The target is a Roadblock/LAMTOR2 domain-containing protein from Rhodobacterales, or possibly one domain of it. Its binding site consists of an exposed β-strand edge and the helices and loops on either side.

The target sequence is: MSIDAALASAIETIPDCIAAGYVDMETGMLLGIEASDRENAEALENLALAVANLFQGRGTKGFEDLLRSAGIDEVEHPGFGEIAVFASDRLHIFLRTPEYPDHVVCYICRDSANIGLALTKSHLSLRPVAAAV

The starting minibinder has 92 residues: MSEEEKERIAEEILEEFKKKPRLRVEIGFGEPGDPEYDELFNPRDLLESPDDIAVLVSFGDKGLPLRIVFPAEAQEEFEEMLRFVVEVARKH

Modelled complex:
Amino acid sequence: MSIDAALASAIETIPDCIAAGYVDMETGMLLGIEASDRENAEALENLALAVANLFQGRGTKGFEDLLRSAGIDEVEHPGFGEIAVFASDRLHIFLRTPEYPDHVVCYICRDSANIGLALTKSHLSLRPVAAAV
Amino acid sequence: MSEEEKERIAEEILEEFKKKPRLRVEIGFGEPGDPEYDELFNPRDLLESPDDIAVLVSFGDKGLPLRIVFPAEAQEEFEEMLRFVVEVARKH
Repeated sequence: MSIDAALASAIETIPDCIAAGYVDMETGMLLGIEASDRENAEALENLALAVANLFQGRGTKGFEDLLRSAGIDEVEHPGFGEIAVFASDRLHIFLRTPEYPDHVVCYICRDSANIGLALTKSHLSLRPVAAAV
Repeated sequence: MSEEEKERIAEEILEEFKKKPRLRVEIGFGEPGDPEYDELFNPRDLLESPDDIAVLVSFGDKGLPLRIVFPAEAQEEFEEMLRFVVEVARKH
């Protein structure tokens, strides 16, 4: 199964999800993308750059070290785990994958989404998506 | 992390946020899908203006979920506060 196909499958299970992306934070590359239209695809491309910059800049390295120092190193998936951003009537979900610590899966959902269910389904999507990488 | 440790961390974080009134914070407990967790992130109450940003941050598998709402111009204060939150969690 391709990354794009896995993302499409994830979109079908996540409430009100309209776009999905898979980012290699180390390179800033969007390794996979599935979106309902061009505007949502462009939003993902812009978000992928912002996520990569957050994790790769001078402040980003220091931030990761601080998370690691906070005892997150004791878990199987070290480092920053989850960011969800709500702006412009959209929910953006960013989850670090357990198999590839430098990768982040991104989802955009409408504000009508049940946020708890969207987060839960997003977490459940991590293994199937990472397996397609 | 024990529930007592989570409460101690939450109190320390809330005290620091009082110093930055442009950052509105709420701290939750539990996991996505729990009613109390979901109520914390109700979109109806998240943004007071179109320039506001709401960010949920969670550390590790079951870290303390934080909802931080701020105007876009306060992004530097938000980033500073995230560093403080991580440092508090490290101490506990």

The binder's second strand pairs with the backbone of target E82, A84 and F86, while its third helix rests against target F63, L66, L67 and A70. All structures and binding changes described here are computed predictions, not measurements. Each design mutates the best binder so far, called the parent sequence.

The first design makes I53L and L56Q in the second strand. I53 grazes target V85 and F86, while L56 packs against target A84 and shares a backbone hydrogen bond with it. Predicted binding drops, and the parent sequence is kept. No reliable pose emerges, but polar glutamine may be a poor cover for the alanine methyl group.

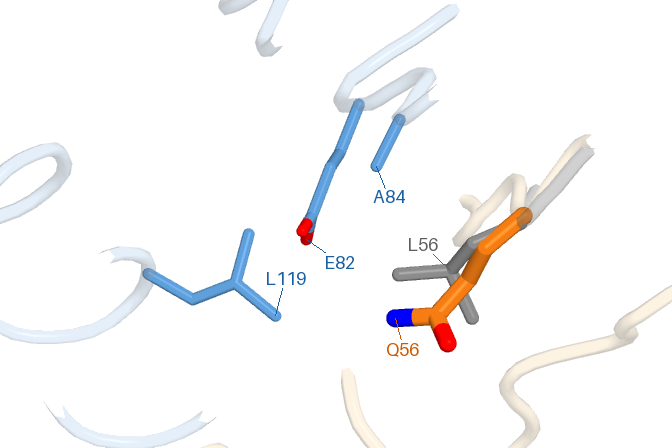
L56Q is overlaid on the parent pose near target E82, A84 and L119, with the old side chain gray, the new one orange and target residues blue. Here and below, any dashes link polar atoms that lie close in one sampled model; the text follows the consensus of the predictions, so the two can differ.

F41H and A89S alter the second and third helices, where F41 lightly touches target I115 and A89 brushes target A70. The modelled interface becomes weaker, and neither mutation is retained. The binder's placement is uncertain, although bringing polar groups toward nonpolar partners is a plausible cost.

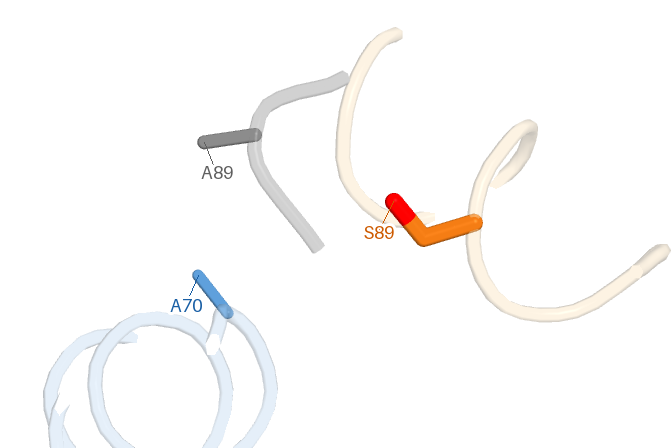
A89S is overlaid on the parent pose beside target A70.

The next design combines Y37K and F41Y in the second helix with L46F in the following loop. Y37 skims target E82, F41 skims target I115, and L46 has no lasting contact. The set is predicted to disfavor binding and is discarded. Without a dependable pose, contacts cannot explain the result.

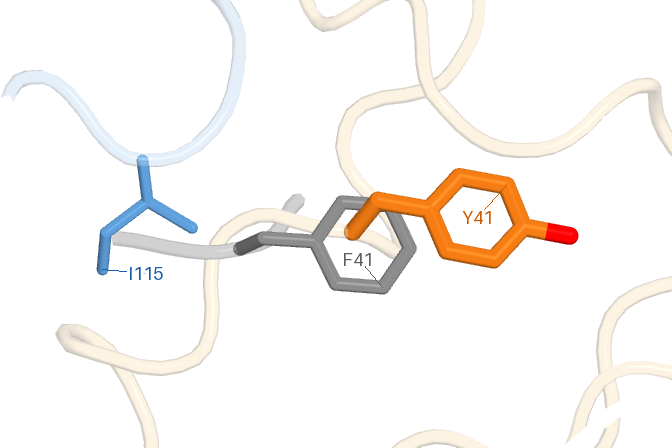
F41Y is shown beside target I115.

D38Q changes a second-helix residue that just reaches target G116, and S58T a strand residue that pairs with and packs against target E82. The combination is computed to be binding-neutral, so the parent sequence stands. In a shifted pose, Q38 hydrogen-bonds to target T120, and T58 bonds to the backbone of target G81 and E82. These contacts may simply offset those they replace.

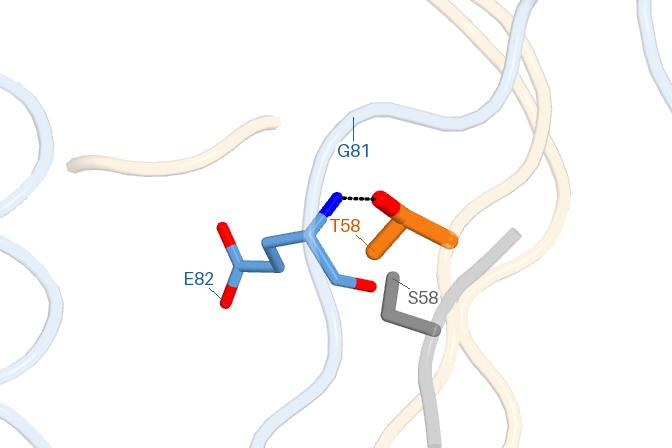
S58T is shown with target G81 and E82.

D34S and D45P replace two loop aspartates, neither in steady contact with the target. Predicted engagement intensifies, and this design becomes the parent sequence. The new residues make no steady contact either, but the pose moves: binder R44 now packs against target I115 and hydrogen-bonds to the backbone of target D111 and A113. Proline may stiffen the loop around R44, or removing negative charge may help against an acidic target.

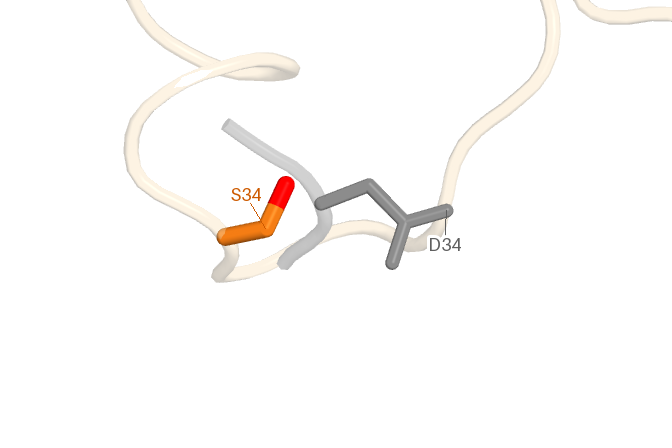
D34S is shown, with no target residue near enough to draw.

P32K, I53Y and L82Y follow. Loop residue P32 rests on target L119 and bonds through its backbone to target T120; I53 grazes target V85 and F86; and L82, in the third helix, now lacks a steady partner. Predicted binding drops sharply, and all three are set aside. The complex cannot be placed with confidence, though losing the proline's rigidity or crowding the strand could contribute.

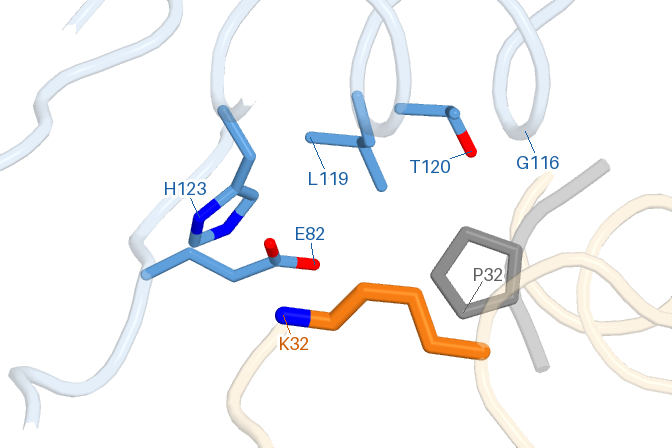
P32K is overlaid on the parent pose near target G116, L119, T120 and H123.

A54K alters a strand residue that pairs with and packs against target F86, while R90S removes a third-helix arginine in marginal contact with target D73. The interface is expected to become much weaker, leaving the parent sequence unchanged. No trustworthy pose is available, but a long, charged lysine may fit poorly beside the aromatic ring.

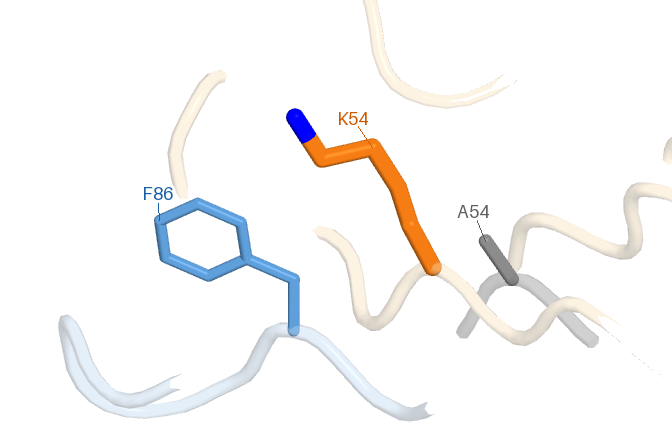
A54K is shown beside target F86.

F41I and L82Y change two helical positions with no steady target contact in the parent sequence. Together they favor binding in the model, and both are carried forward. I41 packs against target I115 and Y82 against target F80, while the shifted binder loses the backbone bond from S58 to target E82. New nonpolar packing on both sides of the paired strands plausibly outweighs that loss.

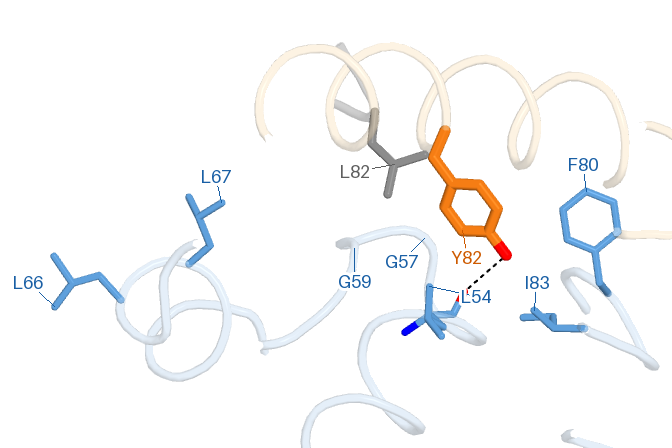
L82Y is shown among target residues including L66, L67, F80 and I83.

P43R and F59M replace a loop proline lying against target F86 and a strand phenylalanine lying against target F80. The pair is a large predicted loss for binding and is dropped. The bound arrangement is unresolved, but trading two rings for flexible chains, one of them charged, may leave these target aromatics poorly covered.

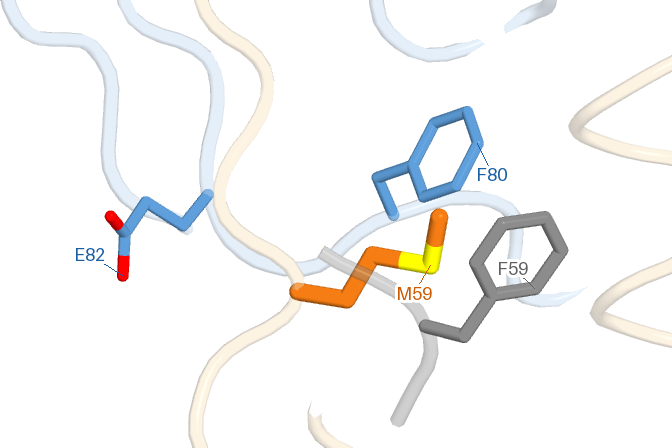
F59M is overlaid on the parent pose near target F80 and E82.

A54L and V57A both fall in the pairing strand, where A54 meets target F86 and V57 packs against target F80 and I83. Modelled engagement wanes greatly, and the parent sequence remains. No convincing pose results. Leucine may be awkwardly large at position 54, or alanine too small to fill the valine's place.

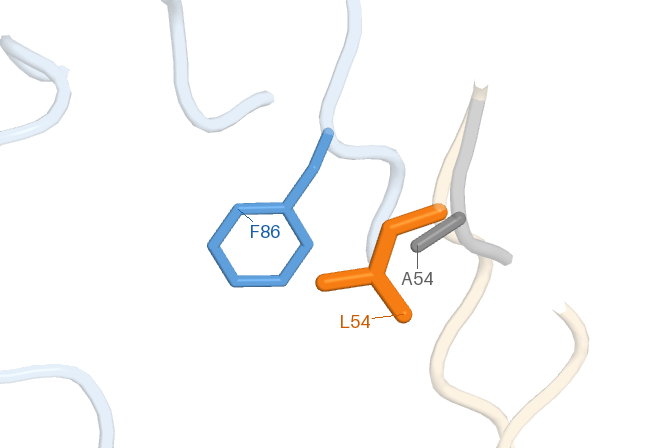
A54L is overlaid on the parent pose beside target F86.

Another design makes I41T, P43F and E76K. I41 contacts target I115, P43 contacts target F86, and E76 in the third helix has no regular partner. Predicted binding rises, giving a new parent sequence. F43 spans target F86 and I115, T41 meets target G116 and L119, and K76 stays free. The pose shifts, bringing first-helix I13 onto target A70 and binder F17 and K20 onto target L66, while binder R44 and L56 lose some packing. A broad ring bridging two hydrophobic residues is a plausible cause, although its effect is not isolated.

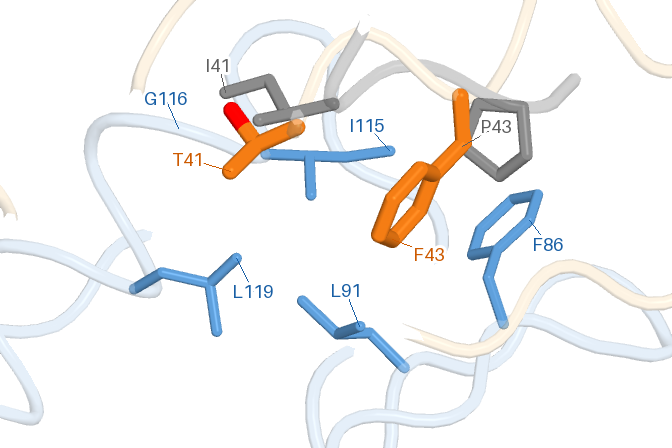
I41T and P43F are shown with target F86, L91, I115, G116 and L119.

T41F, K76E and Y82L restore three starting residues. In the parent sequence, T41 contacts target G116 and L119, K76 is free, and Y82 rests on target F63. The computed interface becomes weaker, and the design is not kept. F41 reaches target I115 and L119, and L82 target F63 and L66, but binder I13, F17 and K20 lose their packing. Added third-helix contacts apparently fail to compensate.

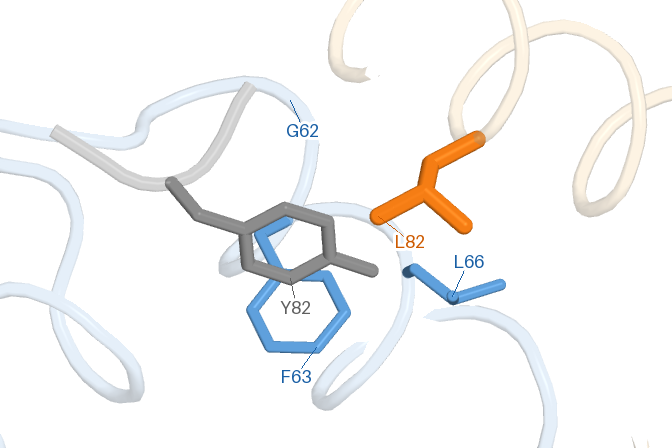
Y82L is shown near target G62, F63 and L66, with the parent binder overlaid on the new pose.

L47P and A54L both border target F86, which L47 packs against from a loop and A54 bonds to through the backbone. The pair is predicted to disfavor binding strongly and is rejected. L54 keeps the bond and packs against the ring, but P47 loses contact, and binder I13, F17 and K20 lose their packing. Leucine can thus be accommodated at position 54, though perhaps at a cost, and proline may distort the loop.

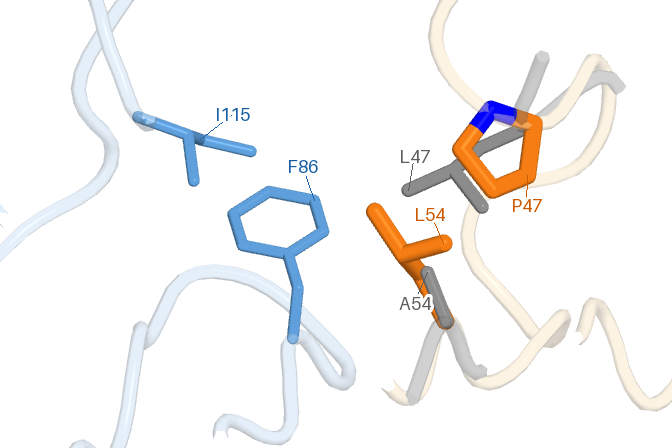
A54L and L47P are shown near target F86 and I115, with the parent binder overlaid on the new pose.

E12S shortens a first-helix residue lying against target A70, and D61L replaces a loop residue with no stable contact. The result is binding-neutral in the model, and the parent sequence stays. S12 only brushes target L66 and A70, while L61 finds target V75 and binder E16 meets target L66. These gains may balance the packing lost by binder I13, F17 and K20.

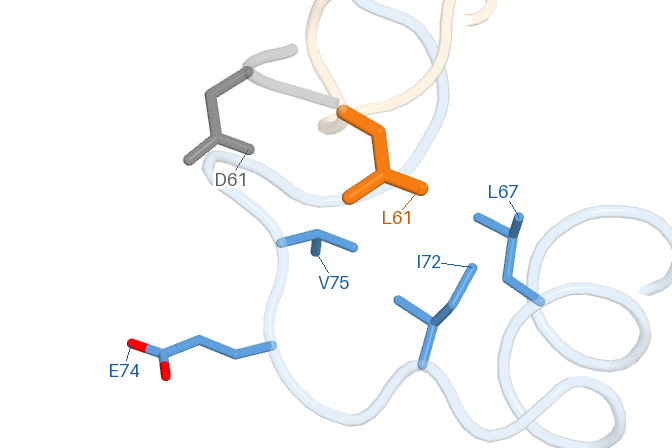
D61L is shown near target L67, I72, E74 and V75, with the parent binder overlaid on the new pose.

I13L changes a first-helix residue packed against target A70 and I72, and A54G the backbone partner of target F86. Predicted engagement wanes, so neither is adopted. G54 retains its bond, but L13 disengages, binder F17 and K20 leave target L66, and binder G33 loses its bond to target T120. Altered branching may unseat the helix, and glycine may loosen the strand.

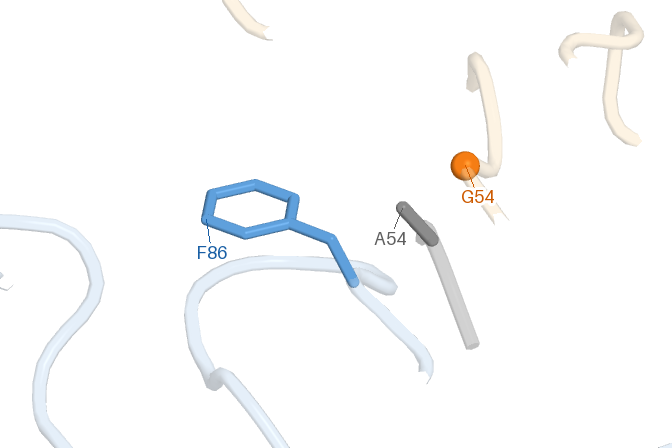
A54G is shown beside target F86.

D38Q and Y82L are then combined. D38 lightly touches target G116 and T120, and Y82 rests on target F63. Predicted binding rises, and both mutations are kept. Q38 packs against target G116 and hydrogen-bonds to target T120, probably helped by its longer reach, while L82 settles against target S69, A70 and F80. Binder I13, F17 and K20 lose their packing, but binder F78 and V85 gain target L66 and F80, respectively. Both mutations appear earlier without a gain, so their value seems to depend on context.

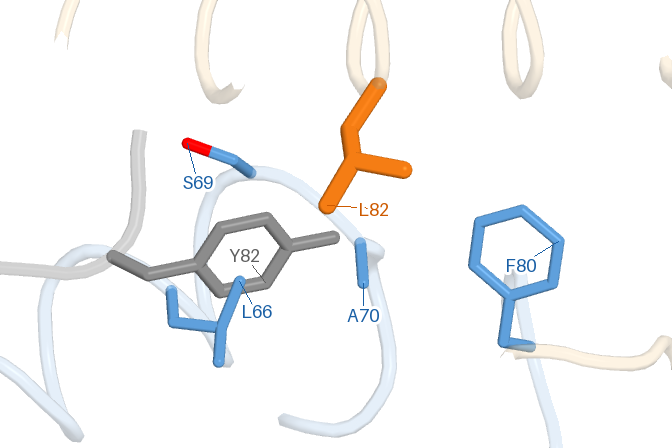
Y82L is shown near target L66, S69, A70 and F80, with the parent binder overlaid on the new pose.

This design is the best overall, with a confidently modelled interface and far better predicted binding than the start. It carries D34S, D38Q, F41T, P43F, D45P and E76K, and its sequence is: MSEEEKERIAEEILEEFKKKPRLRVEIGFGEPGSPEYQELTNFRPLLESPDDIAVLVSFGDKGLPLRIVFPAEAQKEFEEMLRFVVEVARKH

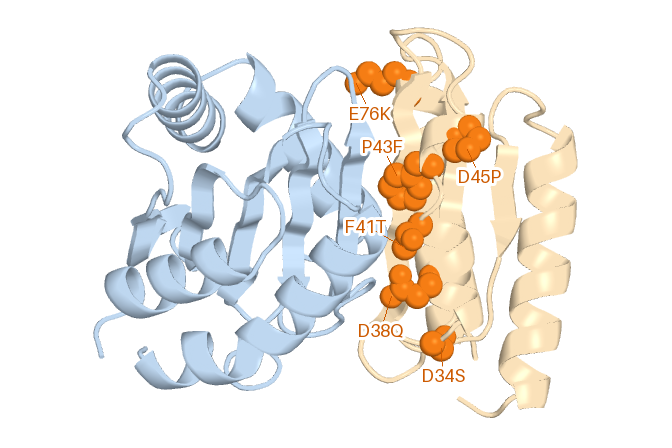
The final complex is shown with the target pale blue, the binder pale orange and side chains that differ from the start as orange spheres.

The predictions favor a binder whose residues 54, 56 and 58 pair with the target's strand edge, with hydrophobic V55, V57 and F59 covering target V85, I83 and F80. On one flank, they favor an aromatic residue at 43 and leucine at 47 around target F86, and arginine at 44 bonding to the backbone of target D111 and A113. Glutamine at 38 and a compact threonine at 41 suit the target helix around G116, and the nearby binder loops fare better with serine at 34 and proline at 45 than with two aspartates. On the other flank, nonpolar binder residues at 78, 82, 85 and 86 cover target L66, A70 and F80, and binder R90 forms a salt bridge with target E74.

The predictions disfavor designs that replace alanine at 54, reduce the strand's hydrophobic side chains, put positive charge at 32 or 43, or introduce proline at 47. Each of these mutations appears only alongside others, so the cautions apply most firmly to the combinations examined.